Researcher: The target is large ribosomal subunit protein mL53 from Malacalcyonacea: MAAAKGLNLRFISKIKVVFNPFQWETASAREFLRILDTQTVRDSNPKCQIHSEISNKKNDPKIEVQFADKEAMVLDTGNMKVVDILSQFNKKYKEKEQTS

The starting antibody Fv is: VH: QVQLQQSGAELVRPGASVTLSCKASGYPFIELDIHWVKQTPVHGLEWIGTIILFVGKIAYNQKFKGKAILTAGKSSSTAYMELRSLTSEDSAVYYCTGEGYRAIYWGQGTLVTVSA VL: DVVMTQTPLSLPVSLGDQASISCRSSQSYEEFDWFIDRHWYLQKPGQSPNLLIYKNSNLASGVPDRFSGSGSGTDFTLKISRVEAEDLGVYFCSQELLDNVTFGGGTKLEIK

Computed backbone of the complex, before any changes:
């Protein structure tokens, strides 16, 4: 997928991905987690801690992010495609790059 | 090995300012988060503030805003803390700490004594 | 705003005893619970604090496995399975959530 080519974890310290593997609404979060686990993306910041959680709860498909500057971001992914998720990460990357 | 070397003890008068230093070696300086911590018998360990060198962000404990000013010199690999308008309540041991990869390093501490 | 309550203040033990030290945070952020970093330190007389437990449960380098850290929600605990003489001193907990750091008041581990 071409969008995975731009994902860079340089300014991210922690990521938590929450999904329910039995619900189609969480497929984008699962696909995002697979992209995170690629060697290229992991090598962009080996210090970044990545955690996944399987949940049955309402509003559970989400991605929680802590940035190196301690800002937090929560993406509710139930209505997002993988490209929308990656777009949010690329937007934050450019924002942090401009201020670093 | 990673080392945080702090400046020596300070004896200062009320109303003056003092600048403490913390020199890092053995780890890339820009990769450290540098914390400053005050220790007294009465209050124990108190967090003063943090400088996150990688992104250039400084965060302060609200209690110490206006008292402490954190800076760093990248070329000298040294973090600094200025304590302003000193009173006897500022007498303490001050530590710098450095958070790197899966470790937290402490300096040896700097004793500041405020006395007339 | 966050208060860290550490108990007990003093913990007299015999060598070989189990020991348990607790810290409780006055605030919890359920949505960001994964982001809370909790550390444990030991300070011996005349020394700087030394790291024992890094980020909740990870033993720092050179720390024996008789030390363990655990916790959930607002509460977290350091346990020592068999106290040795080198373990005596003052223990501190800390918590970092986002850009705020808080220390516990300390627990003096001492011989009965």
């Amino acid at each position: 997928m071409a969008a995975a080519k731009g994902l860079n974890l340089r300014f991210i310290s922690k990521i938590k991905v929450v999904f329910n593997p039995f619900q189609w609404e969480t497929a984008s979060a699962r696909e995002f987690l697979r992209i995170l686990d690629t060697q290229t993306v992991r090598d962009s910041n080996p210090k970044c801690q990545i955690h996944s959680e399987i949940s049955n709860k309402k509003n559970d498909p989400k991605i929680e992010v802590q940035f190196a500057d301690k800002e937090a971001m929560v993406l509710d992914t139930g209505n997002m495609k993988v490209v929308d998720i990656l777009s949010q990460f690329n937007k934050k990357y450019k924002e942090k790059e401009q201020t670093s | 090995q990673v080392q945080l070397q702090q400046s020596g003890a300070e004896l200062v008068r009320p109303g003056a300012s003092v600048t403490l230093s913390c020199k890092a070696s053995g780890y890339p300086f820009i990769e450290l988060d540098i914390h400053w911590v005050k220790q007294t018998p009465v209050h124990g360990l108190e967090w003063i503030g943090t400088i996150i060198l990688f992104v250039g962000k400084i965060a302060y404990n609200q209690k110490f805003k206006g008292k402490a000013i954190l800076t760093a010199g990248k070329s000298s690999s040294t973090a600094y803390m200025e304590l302003r308008s000193l009173t006897s309540e500022d007498s303490a041991v001050y530590y710098c700490t450095g958070e790197g990869y899966r470790a937290i390093y402490w300096g040896q501490g700097t004793l500041v004594t405020v006395s007339a | 705003d966050v208060v860290m309550t550490q108990t007990p203040l003093s913990l007299p033990v015999s060598l070989g005893d189990q020991a348990s030290i607790s810290c409780r945070s006055s605030q919890s952020y359920e949505e960001f619970d994964w982001f809370i970093d909790r550390h444990w330190y030991l300070q011996k007389p005349g020394q700087s604090p030394n790291l024992l437990i890094y980020k909740n449960s990870n033993l720092a380098s050179g720390v024996p496995d008789r030390f363990s850290g655990s916790g959930s929600g607002t509460d977290f605990t350091l346990k020592i399975s068999r106290v040795e003489a080198e373990d005596l001193g003052v223990y501190f907990c800390s918590q970092e959530l986002l850009d705020n750091v808080t220390f516990g008041g300390g627990t003096k581990l001492e011989i009965k």

How does it sit?

Modeller: Every structure and outcome here is computed, with no experimental check. Binder residues are marked heavy or light and numbered sequentially along each chain; unmarked residues are the target's. Light CDR-L1 lies across the strands bearing Lys14 and Glu64, while heavy CDR-H2 meets loops around Phe11 and Asp69. Heavy Glu31, light Asp37 and light Glu96 form salt bridges with Lys47, Lys14 and Lys70, respectively.

Researcher: Heavy Asp33 grazes Lys70, light Phe35 contacts Lys14 and Glu64 through Gln66, and light Lys55 meets Gln49 near Lys14. Is heavy p.Asp33Trp/light p.Phe35Leu/light p.Lys55Arg worth pursuing?

Modeller: No, predicted binding is far worse. No reliable pose emerges to show which mutation is responsible.

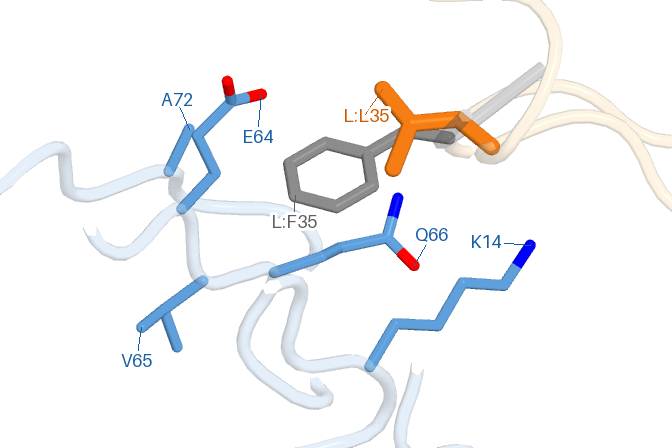
Light p.Phe35Leu near Lys14 and Glu64 through Gln66, with the old side chain gray, the new orange and target residues blue. These views use one predicted model apiece and draw its polar contacts as dashes; the text counts only contacts that most of the models share.

Researcher: Light Trp34 rests against Lys16 and His51. After light p.Trp34Phe, does the antibody bind more or less avidly?

Modeller: More avidly, the prediction suggests, making this the working design. Light Phe34 keeps both contacts, adds Lys14, Ile15 and Glu64, and takes over light Phe35's backbone hydrogen bond to Lys14. The smaller ring probably fits these strands better, although light Phe32 loses its packing.

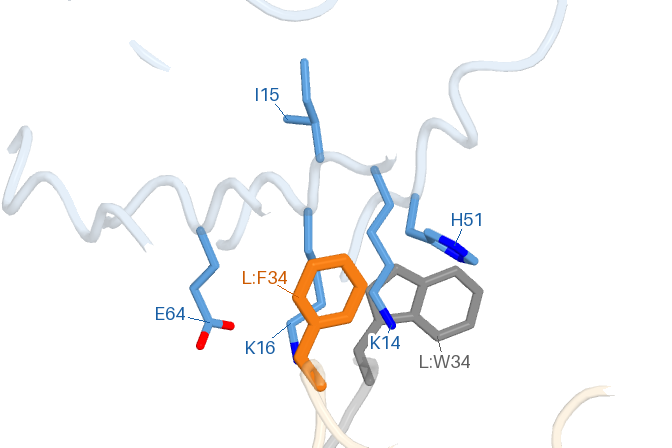
Light p.Trp34Phe with Lys14, Ile15, Lys16, His51 and Glu64.

Researcher: Neither heavy Gly56 nor light Phe32 now has a steady contact. Is heavy p.Gly56Asn/light p.Phe32Leu a poorer binder than the working design?

Modeller: No, it is predicted to bind better, and both mutations carry forward. Heavy Asn56 brushes Ser100, against which heavy Val55 now settles; light Leu32 stays unengaged. That added packing may help, but neither mutation is tested alone.

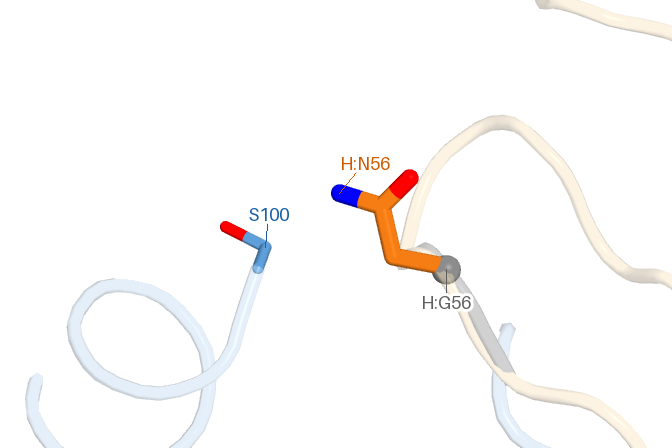
Heavy p.Gly56Asn beside Ser100.

Researcher: Heavy Asp33 now forms a salt bridge with Lys70. Weaker or stronger with heavy p.Asp33Trp alone?

Modeller: Far weaker, as modelled. Tryptophan lies against Ala68 and Lys70, while heavy Ile52 loses Lys70. Bulk apparently cannot replace the charge pairing.

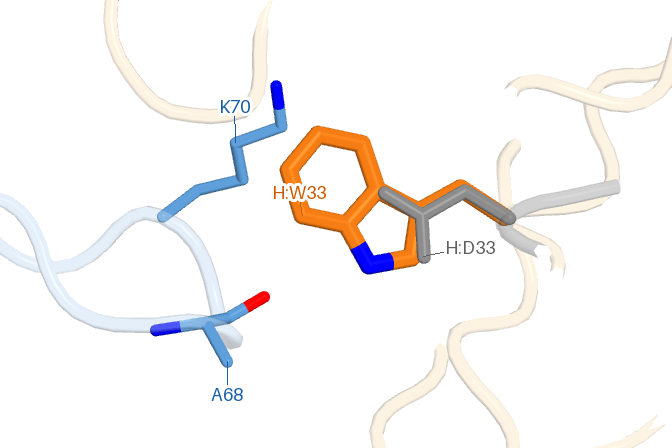
Heavy p.Asp33Trp with Ala68 and Lys70.

Researcher: Heavy Phe54 covers Arg10 and Phe11, heavy Tyr101 touches Lys47, and heavy Ala103 has no lasting contact. Following heavy p.Phe54Glu/p.Tyr101Pro/p.Ala103Gly, how does binding compare?

Modeller: It is predicted to be worse. Heavy Glu54 pairs with Lys47, heavy Pro101 still touches that lysine, and heavy Gly103 stays clear. Lost aromatic packing is a plausible cause.

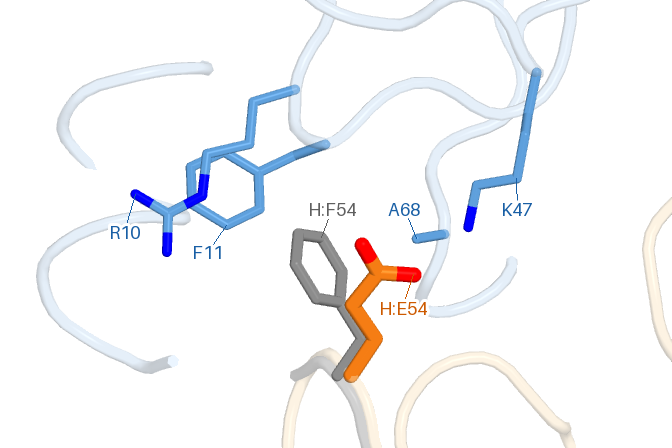
Heavy p.Phe54Glu with Arg10, Phe11 and Lys47.

Researcher: Heavy Lys57 hydrogen-bonds to Asp69's backbone, light Glu31 grazes Glu64, and light Phe35 covers Glu64 through Gln66, Ala72 and Val74. Is heavy p.Lys57Gln/light p.Glu31Gln/light p.Phe35Ser worth pursuing?

Modeller: No, computed binding is far worse, without a dependable pose. Small, polar serine probably cannot cover the ring's patch, though the other mutations may contribute.

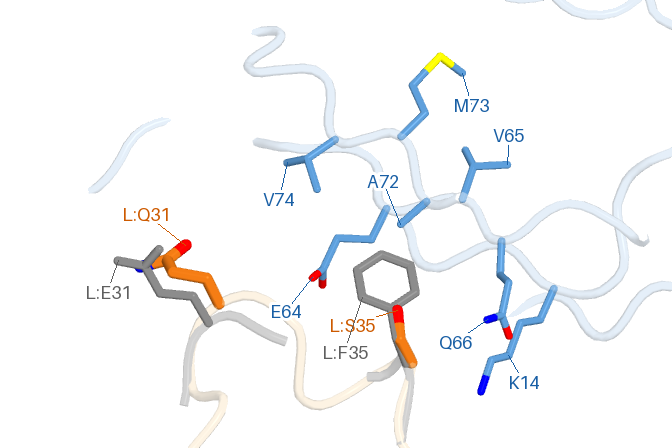
Light p.Phe35Ser/p.Glu31Gln overlaid on the earlier pose, near Glu64, Gln66 and Val74.

Researcher: Heavy Phe54 sits on Arg10 and Phe11, heavy Arg102 skims Gln49, and light Asp99 leans on Lys70. Is binding more or less avid after heavy p.Phe54Glu/heavy p.Arg102Tyr/light p.Asp99Asn?

Modeller: Less avid, by prediction. Neither new heavy residue holds a contact. Light Asn99 keeps Lys70 and hydrogen-bonds to Asp69's backbone, seemingly too little to offset the missing phenylalanine.

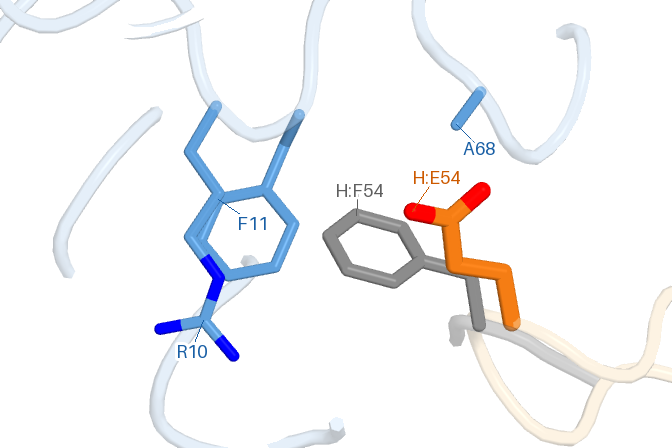
Heavy p.Phe54Glu with Arg10, Phe11 and Ala68.

Researcher: Light p.Asp99Pro replaces that same aspartate against Lys70. Is this mutant a poorer binder?

Modeller: Yes, it is expected to be far poorer. Proline leaves Lys70, and although light Leu98 picks up the contact, light Glu96 loses its salt bridge. Proline's constrained backbone may reshape CDR-L3.

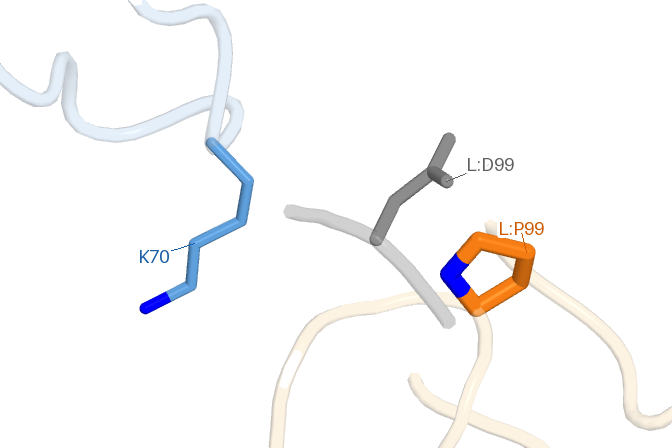
Light p.Asp99Pro with Lys70.

Researcher: Heavy Asn56 brushes Ser100, light Glu31 grazes Glu64, and light Glu96 pairs with Lys70. Weaker or stronger with heavy p.Asn56Glu/light p.Glu31Gln/light p.Glu96Val?

Modeller: Weaker, as computed. Light Gln31 still grazes Glu64, but the other two disengage. I suspect the lost salt bridge, though this mutant does not isolate it.

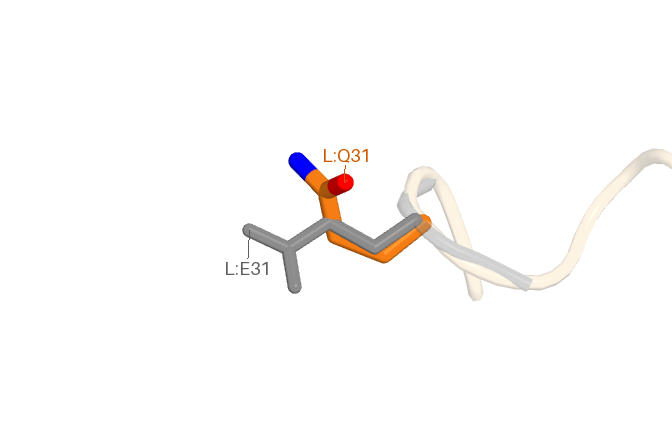
Light p.Glu31Gln, with no target residue near enough to draw.

Researcher: Following heavy p.Phe54Glu alone, replacing the ring on Arg10 and Phe11, how does binding compare with the working design?

Modeller: Predicted binding is worse. Glutamate gains a salt bridge to Lys47, while heavy Tyr27 loses its hydrogen bond there. All three mutants carrying this glutamate fall behind, suggesting that Arg10 and Phe11 favor a flat, nonpolar partner.

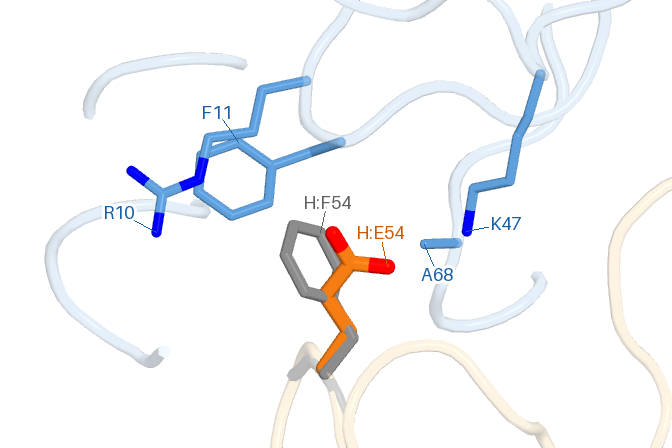
Heavy p.Phe54Glu with Arg10, Phe11, Lys47 and Ala68.

Researcher: Heavy Lys57 bonds to Asp69's backbone, and light Phe34 contacts Lys14 through Lys16, His51 and Glu64. Is heavy p.Lys57Tyr/light p.Phe34Glu worth pursuing?

Modeller: No, modelled binding is far worse, and the pose is uncertain. Despite the nearby lysines, glutamate may sacrifice ring packing and repel Glu64, but its effect is not separated from tyrosine's.

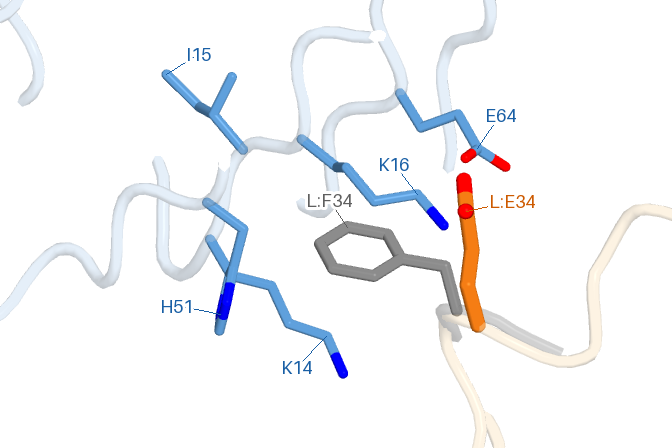
Light p.Phe34Glu overlaid on the earlier pose, near Lys14, Lys16, His51 and Glu64.

Researcher: Light Phe35 spans Glu64 through Gln66, Ala72 and Val74. After light p.Phe35Met, is binding more or less avid?

Modeller: Far less avid, the prediction suggests. Methionine gains a backbone hydrogen bond to Lys14 but retains packing only with Gln66 and Ala72, and heavy Asp33 loses its salt bridge. A flexible hydrophobic chain seems a poor substitute for a broad ring.

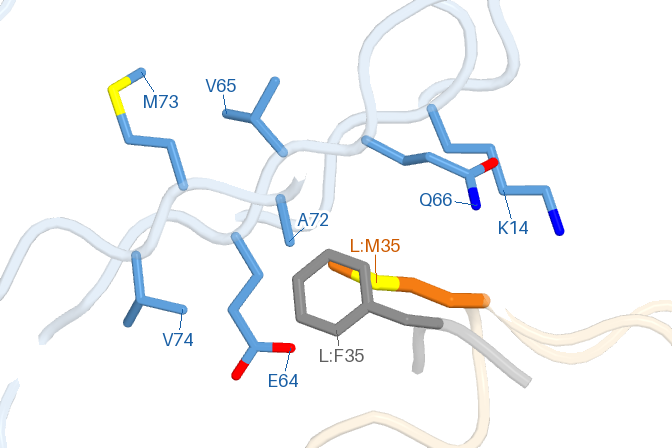
Light p.Phe35Met with Lys14, Gln66, Ala72 and Val74.

Researcher: Heavy p.Lys57Tyr alone replaces the lysine bonded to Asp69's backbone. Is this a poorer binder?

Modeller: Yes, poorer by prediction. Tyrosine touches Asp69 without the hydrogen bond, heavy Ile52 loses Asp69, and heavy Tyr27 and heavy Glu31 lose their bonds to Lys47. That wider disturbance may explain the decline.

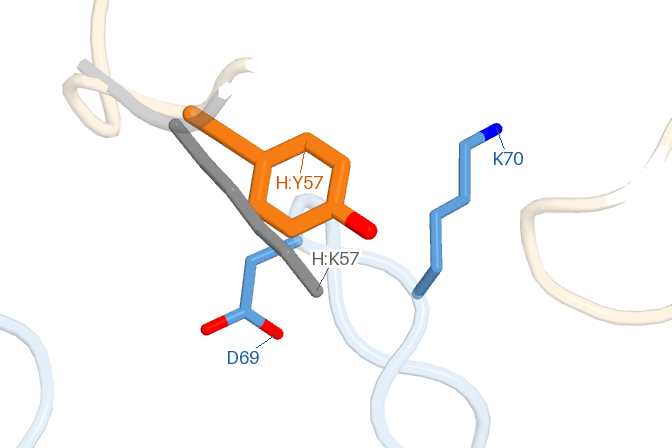
Heavy p.Lys57Tyr with Asp69 and Lys70.

Researcher: Heavy Leu53 and light Asp33 lack steady contacts, while light Glu31 skims Glu64. Weaker or stronger with heavy p.Leu53Pro/light p.Glu31Lys/light p.Asp33Glu?

Modeller: Stronger, as modelled, so this becomes the working design. The contacts are essentially unchanged and do not explain it. Lysine might ease repulsion near Glu64, or proline might stiffen CDR-H2.

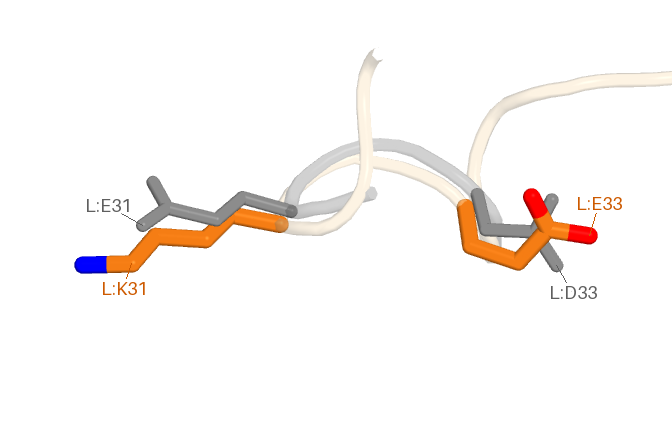
Light p.Glu31Lys/p.Asp33Glu, with no target residue near enough to draw.

Researcher: Heavy Glu31 forms a salt bridge with Lys47. Following heavy p.Glu31Trp, how does binding compare?

Modeller: It is predicted to be far worse. Tryptophan meets Asn45 and makes a backbone hydrogen bond to Lys47, while light Phe35 loses Glu64. Those new contacts probably cannot repay the lost charge pair.

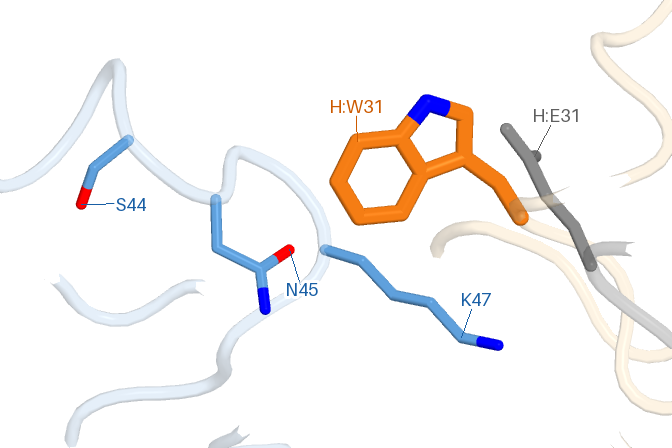
Heavy p.Glu31Trp with Ser44, Asn45 and Lys47.

Researcher: Heavy Tyr27 hydrogen-bonds to Lys47, heavy Asn56 brushes Ser100, and heavy Arg102 skims Gln49. Is heavy p.Tyr27Arg/p.Asn56Ser/p.Arg102Asn worth pursuing?

Modeller: Not for binding, which is predicted to be about the same, so the working design stays. Heavy Arg27 brings positive charge near Lys47, heavy Ser56 grazes Thr99 and Ser100, and heavy Asn102 skims Gln49. These positions seem tolerant, unless opposing effects cancel.

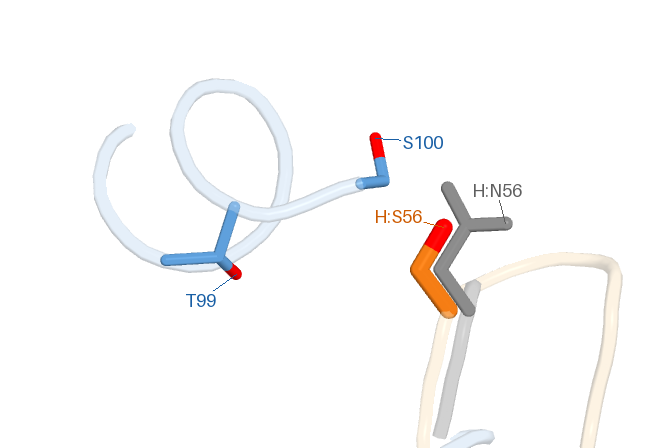
Heavy p.Asn56Ser with Thr99 and Ser100.

Researcher: Heavy Asp33 pairs with Lys70. After heavy p.Asp33Glu, is binding more or less avid?

Modeller: Apparently neither; computed binding looks unchanged, and the mutation is not kept. The salt bridge survives, though heavy Lys57 loses its hydrogen bond. Charge seems to matter more here than exact length.

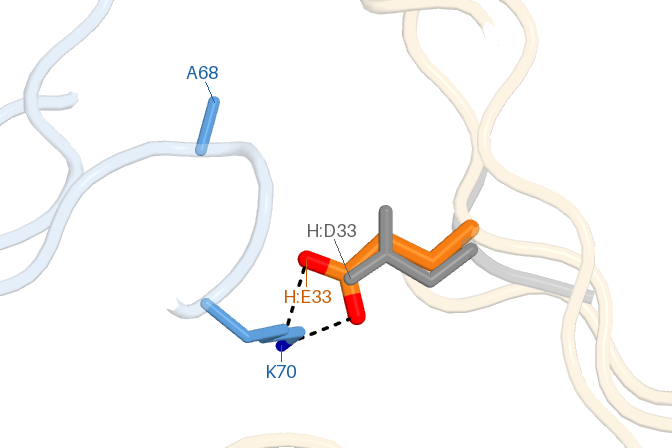
Heavy p.Asp33Glu with Ala68 and Lys70.

Researcher: Light Phe34 and light Phe35 cover the strands around Lys14 and Glu64, and light Asp99 touches Lys70. Is light p.Phe34Leu/p.Phe35Val/p.Asp99Tyr a poorer binder?

Modeller: Yes, far poorer by prediction, with no trustworthy pose. Smaller aliphatic side chains may leave the strands poorly covered, though tyrosine could also disturb CDR-L3.

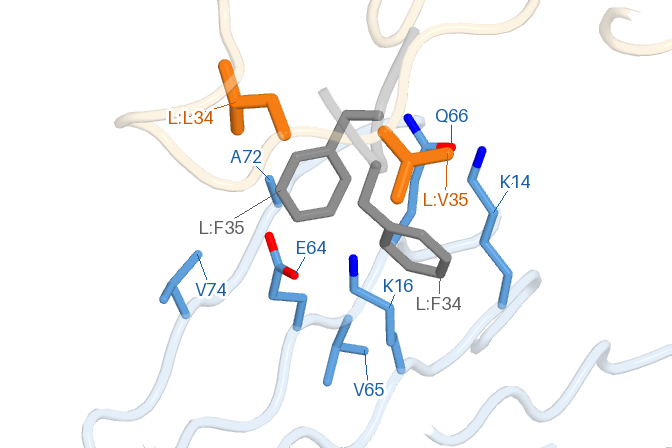
Light p.Phe34Leu/p.Phe35Val overlaid on the earlier pose, near Lys14, Lys16, Glu64 and Val74.

Researcher: Which design ranks best overall?

Modeller: The one carrying heavy p.Leu53Pro/p.Gly56Asn and light p.Glu31Lys/p.Phe32Leu/p.Asp33Glu/p.Trp34Phe. It has a confidently modelled interface and far better predicted binding than the start. Its sequence is: VH: QVQLQQSGAELVRPGASVTLSCKASGYPFIELDIHWVKQTPVHGLEWIGTIIPFVNKIAYNQKFKGKAILTAGKSSSTAYMELRSLTSEDSAVYYCTGEGYRAIYWGQGTLVTVSA VL: DVVMTQTPLSLPVSLGDQASISCRSSQSYEKLEFFIDRHWYLQKPGQSPNLLIYKNSNLASGVPDRFSGSGSGTDFTLKISRVEAEDLGVYFCSQELLDNVTFGGGTKLEIK

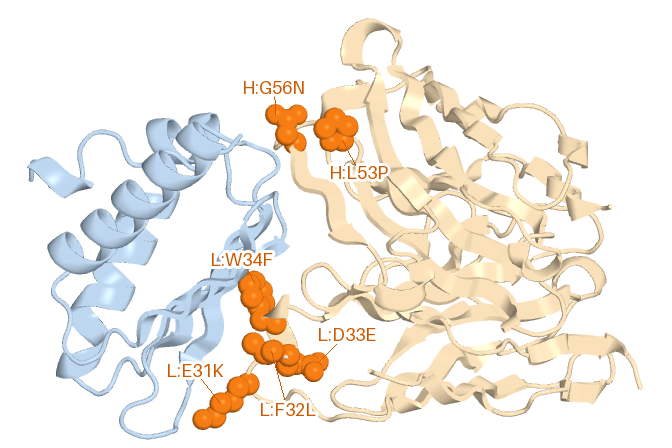
The final complex, with the target pale blue, the binder pale orange and side chains differing from the start as orange spheres.

Researcher: What does this target want from a binder?

Modeller: The predictions favor aromatic packing combined with acids facing the target's lysines. Phenylalanine suits light positions 34 and 35 on the strands, and heavy 54 against Arg10 and Phe11. Heavy Glu31 pairs with Lys47 and light Asp37 with Lys14, although the latter goes unvaried. Lys70 takes light Glu96 plus either acid at heavy 33, and Asp69 prefers lysine to tyrosine at heavy 57.

They argue against tryptophan replacing the heavy chain's salt-bridging acids, methionine at light 35, glutamate at heavy 54 and proline at light 99. A larger ring is not automatically better either: at light 34, phenylalanine outranks tryptophan.